Nanobody recognition of a PPOX class F420-dependent oxidoreductase

The target, an oxidoreductase from a Gammaproteobacteria bacterium, had this sequence: MDINARYISFRTFRRSGIAVDTPVWFASVDPDSHYLFSAADAGKVKRVKNSSTAQMATCDMRGGTLGLWHDCHAYVVLDSAETNIAYALLTRKYGWQMRFTNFFSRLSGRINQRAVIRLESGK

The starting nanobody, numbered sequentially along its chain, was: QVQLVESGGGLVQAGGSLRLSCAASGFTSSITWLRWYRQAPGKEREWVAAILGSGGSAYYADSVKGRFTISRDNAKNTVYLQMNSLKPEDTAVYYCNVTVDLSRTYPERYWGQGTQVTVSA

The site spanned a strand and loop bearing target V29, D30 and D32, neighbouring strands bearing Y75, R118 and E120, and helical positions E82 and R92. The nanobody met it with all three CDRs and several framework residues. All structures were predicted, and the outcomes were computed from them rather than measured.

Trial 1 made G56P/Y106R/P107S. Binder G56 in CDR2 and Y106 in CDR3 had no stable partners, while P107 grazed target V29. Predicted affinity was lower. The variant could not be placed reliably; moving proline into one loop and out of another may have altered their shapes.

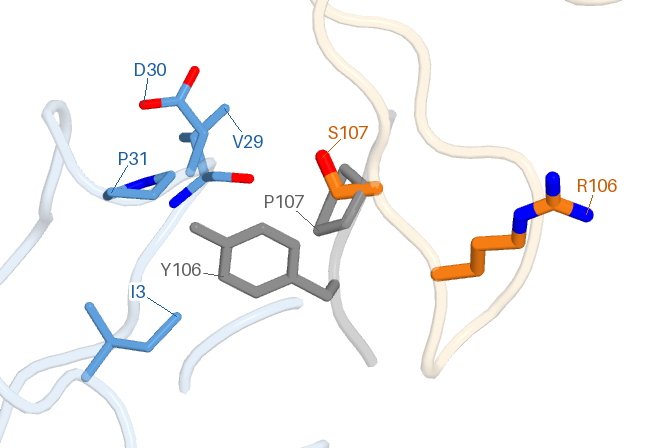
P107S and Y106R overlaid on the earlier pose near target V29, D30 and P31, with old side chains gray, new ones orange and target residues blue. Throughout, dashed lines are the polar contacts of just the one model drawn; a bond that most other predictions lack is treated as absent in the text.

Trial 2 combined L102Y/R104Y/P107S in CDR3. Binder L102 lay against target V29 and hydrogen-bonded through backbone to R92, while binder R104 and P107 brushed target R92 and V29, respectively. The variant underperformed in silico. Its pose was uncertain, leaving the cause unresolved.

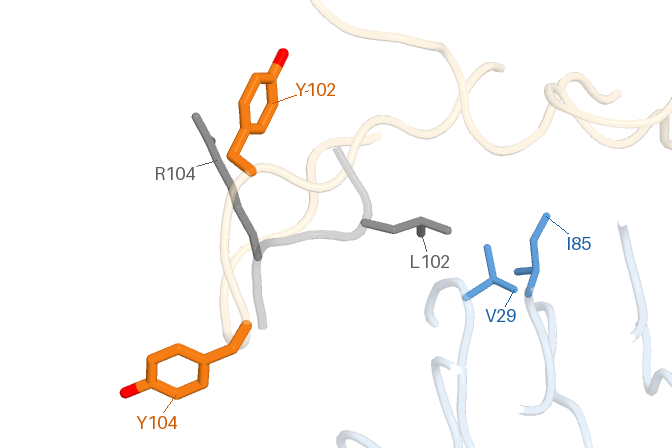
L102Y and R104Y overlaid on the earlier pose near target V29 and I85.

Trial 3 paired R35K/P107F. Binder R35 in CDR1 formed salt bridges with target D30 and E120 and a hydrogen bond to S33, close to the like-charged R118; binder P107 skimmed target V29. The pair lowered predicted affinity. Lysine preserved the charge, but without a dependable pose neither substitution could be blamed.

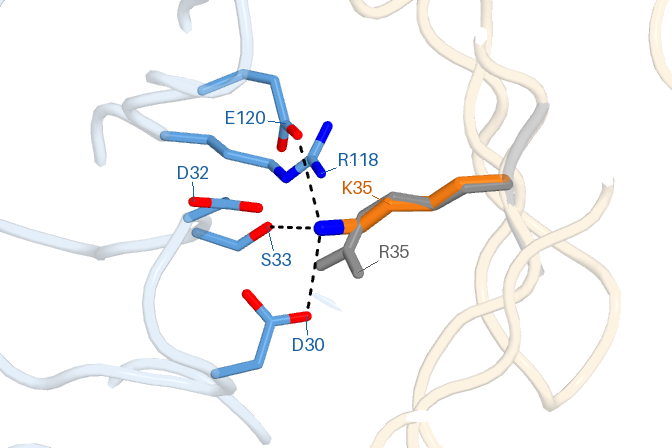
R35K among target D30, S33, R118 and E120.

In trial 4, R104H/P107F replaced binder residues that lightly touched target R92 and V29. This variant underperformed the current lead in silico. No clear binding arrangement emerged to explain why.

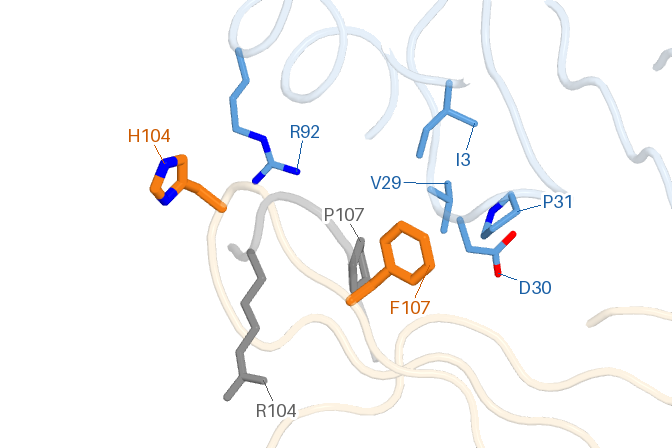
P107F and R104H near target V29, P31 and R92.

Trial 5 tested L102Y alone, at the leucine contacting target V29 and R92. Predicted affinity fell. The pose was unreliable, but a larger, more polar side chain may have fitted poorly beside the valine, which could also have contributed in trial 2.

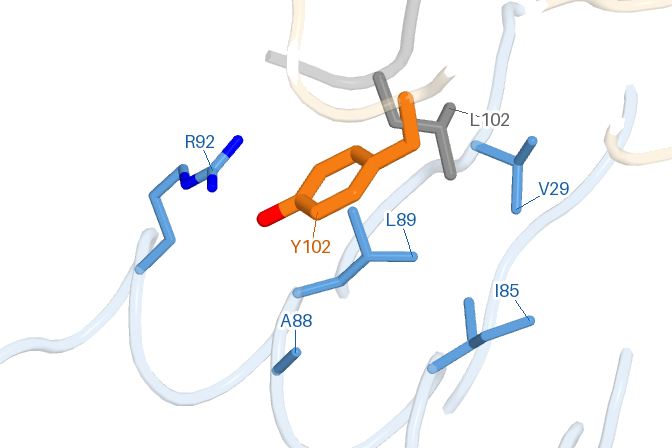
L102Y near target V29, L89 and R92.

Trial 6 isolated P107F, at the proline bordering target V29. Predicted affinity was much lower, and the complex was poorly defined. In this sequence background, CDR3 may have needed proline's backbone restraint or been unable to accommodate the ring.

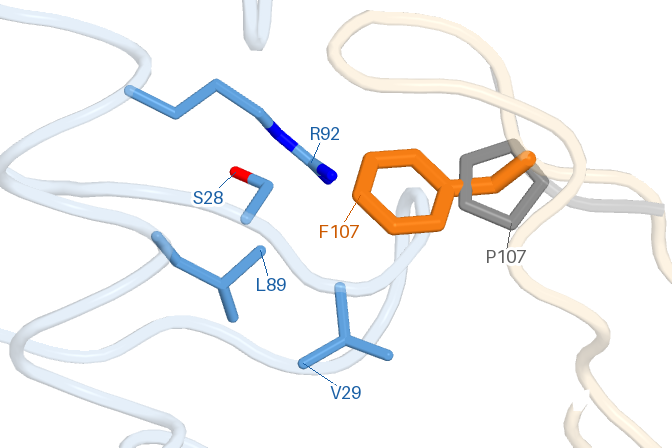
P107F near target S28, V29, L89 and R92.

Trial 7 introduced R104Y/T105S. Binder R104 had marginal contact with target R92, and binder T105 had no regular partner. The design underperformed in silico. It lacked a trustworthy pose, and such sparse original contacts offered no explanation.

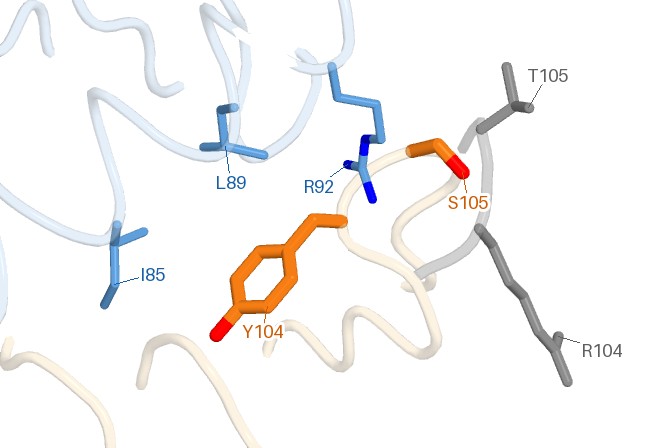
R104Y and T105S overlaid on the earlier pose near target I85, L89 and R92.

Trial 8 made Y59F in CDR2. The tyrosine rested against target Y75, E82 and R118 and hydrogen-bonded to E82. Predicted affinity dropped sharply, with no well-defined pose. Because phenylalanine lacks only the hydroxyl, the bond to the glutamate was probably important.

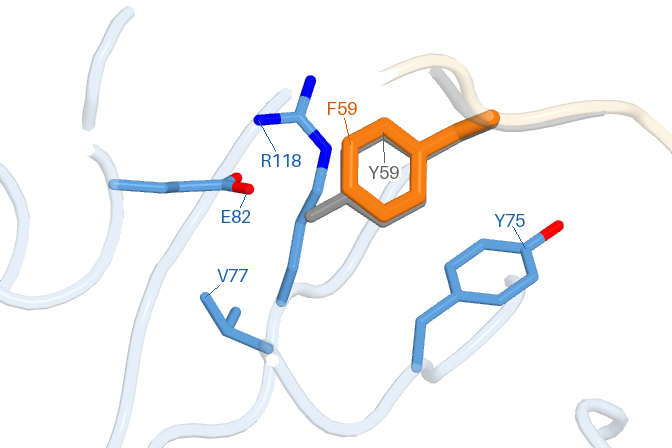
Y59F overlaid on the earlier pose near target Y75, E82 and R118.

Trial 9 combined R35K/R104H, changing the arginine that bridged target D30 and E120 and the one that brushed target R92. Predicted affinity was higher, and this became the current lead. Binder K35 kept the salt bridges and the bond to target S33, still near R118. Binder H104 made a backbone hydrogen bond with target R92, and binder T99 gained contact with target V29. Removing a positive charge near R92 may have helped, though neither substitution was tested alone. Both had earlier accompanied P107F, which could have masked a benefit.

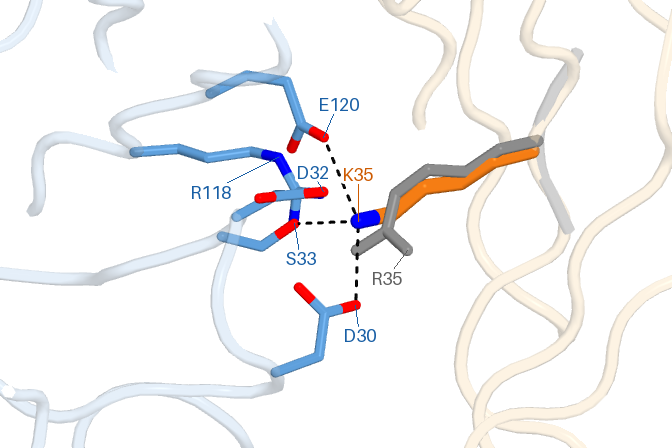
R35K beside target D30, S33, R118 and E120.

Trial 10 applied T105S to this lead, at a CDR3 threonine with no lasting target contact. It underperformed by a wide margin in silico. Serine made no stable contact either, so the interface did not explain the loss; the branched threonine may have supported the loop's shape.

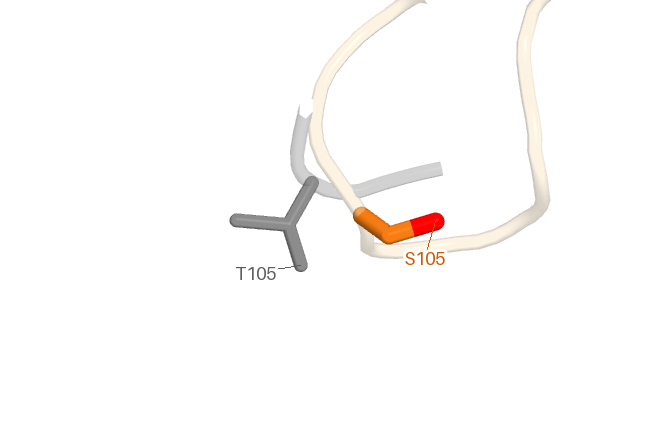
T105S, with no target residue close enough to be drawn.

Trial 11 made G56N, at a CDR2 glycine that now just reached target D79. The variant outperformed the current lead in silico and replaced it. Binder N56 formed a backbone hydrogen bond with target D79, while binder T99 lost its contact with target V29. The added bond at the site's edge plausibly accounted for the gain.

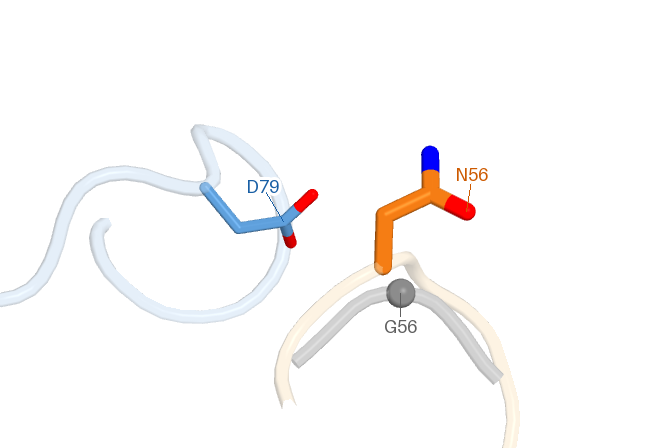
G56N next to target D79.

Trial 12 brought together L52S/Y106L/P107F. Binder L52 in CDR2 leaned on target E82, binder Y106 had no consistent partner, and binder P107 grazed target V29. Predicted affinity rose, and all three were carried forward. Binder F107 now sat against target V29, binder S52 and L106 made no stable contacts, and binder L102 lost its backbone bond to target R92. Hydrophobic contact with the valine may have helped, but P107F had been strongly unfavorable in the starting design. Its effect apparently depended on other substitutions, perhaps the smaller neighbour at 106.

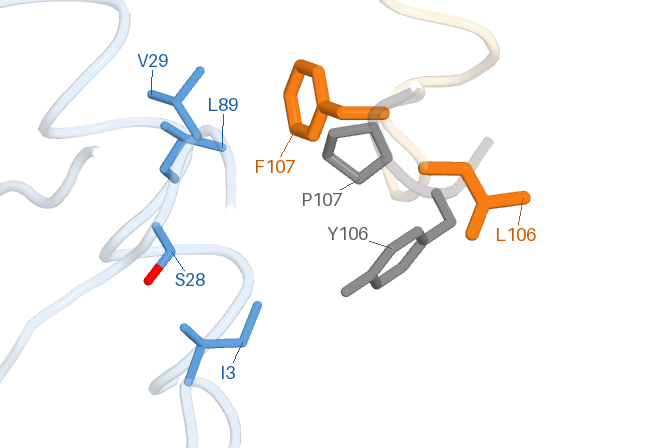
P107F and Y106L near target I3, S28, V29 and L89.

Trial 13 tested K35L, at the lysine engaging target D30, E120 and S33. The result was a far lower predicted affinity and no credible pose. Leucine can form neither salt bridges nor side-chain hydrogen bonds, so the loss suggested that these acids needed a cation, despite the nearby target R118.

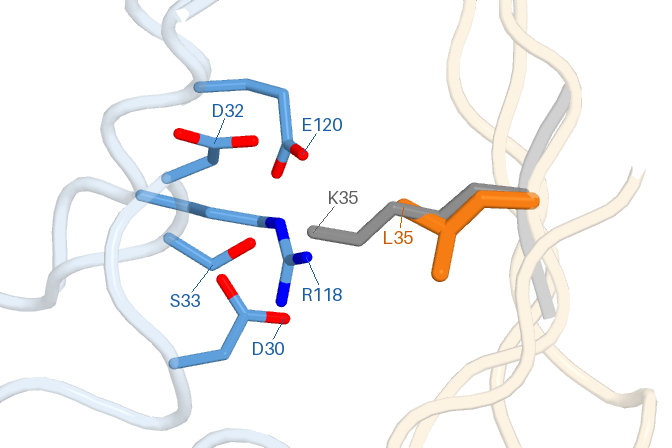
K35L overlaid on the earlier pose among target D30, S33, R118 and E120.

Trial 14 joined K35L/Y59F, changing the binder's partners for target D30 and E120 and for Y75, E82 and R118. It greatly underperformed in silico. Its placement was uncertain, as with each substitution alone, consistent with the loss of polar anchors.

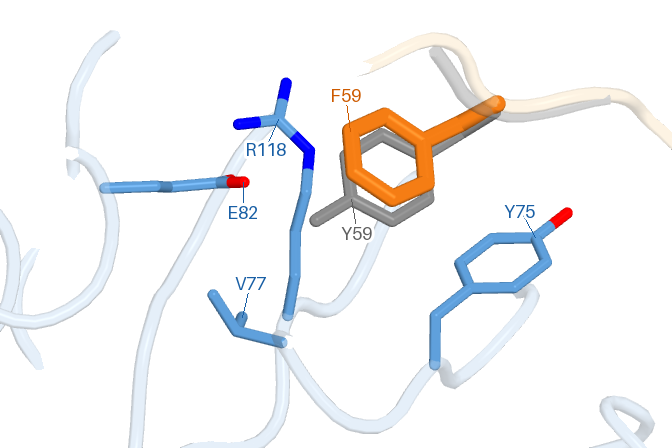
Y59F overlaid on the earlier pose beside target Y75, V77, E82 and R118.

Trial 15 made S57Y/Y59R in CDR2. Both original residues hydrogen-bonded to target E82, and binder Y59 also lay against target Y75 and R118. Predicted affinity was far lower. No convincing pose was found. Arginine could in principle pair with the glutamate, but it may have been repelled by target R118, while tyrosine at 57 may have been too bulky.

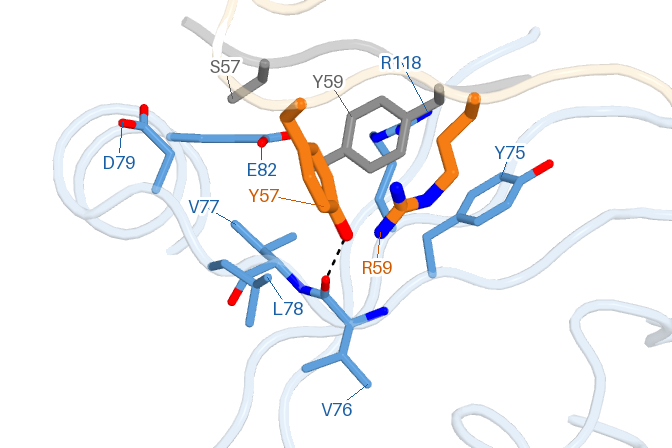
Y59R and S57Y near target Y75, D79, E82 and R118.

Trial 16 combined S57K/T99P/F107W. Binder S57 and T99 hydrogen-bonded to target E82 and D30, respectively, and binder F107 contacted target V29. The variant fell well below the current lead in predicted affinity. Binder K57 scarcely reached target E82, binder P99 met target D30 without the hydrogen bond, and binder W107 spread across target V29, D30 and P31. Framework D62 also lost its contacts with target H73. The wider aromatic contact probably could not offset the lost polar bonds, although the three effects were not separated.

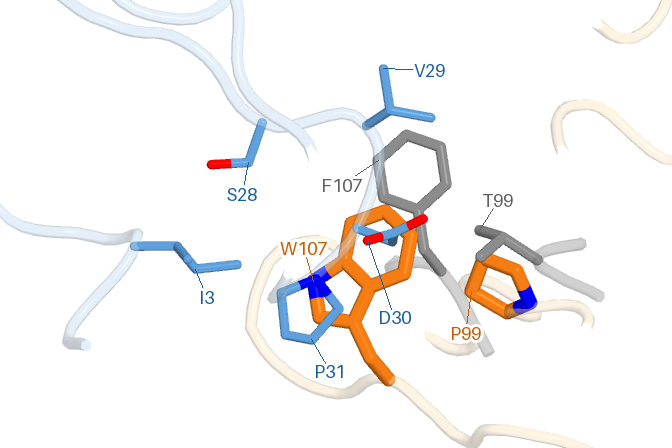
F107W and T99P near target V29, D30 and P31, with the old binder overlaid on the new pose.

The best design was that of trial 12, carrying R35K/L52S/G56N/R104H/Y106L/P107F. It far outperformed the starting nanobody in silico, and its interface was predicted with confidence.

Its sequence was: QVQLVESGGGLVQAGGSLRLSCAASGFTSSITWLKWYRQAPGKEREWVAAISGSGNSAYYADSVKGRFTISRDNAKNTVYLQMNSLKPEDTAVYYCNVTVDLSHTLFERYWGQGTQVTVSA

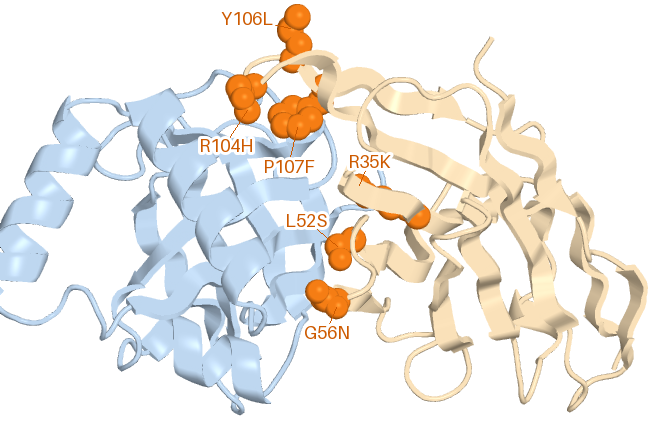
The final complex, with the target pale blue, the binder pale orange and side chains that differ from the start as orange spheres.

The predictions favored a binder that answered this target's acids with well-placed polar groups: a cation at 35 for target D30 and E120, tyrosine at 59 and a small hydroxyl residue at 57 for target E82, and threonine at 99 for target D30. Binder Y37 and R109, never varied, engaged target D32, while binder W33 covered target E82 and R118 and binder W47 covered target H73, Y75 and E120. At the margins, the predictions favored asparagine at 56, histidine at 104 alongside K35, and phenylalanine at 107 against target V29, the last only in the company of other substitutions. They disfavored removing the charge at 35 or the hydroxyl at 59, placing tyrosine at 102, and trimming threonine 105 to serine, even though it had no stable contact with the target.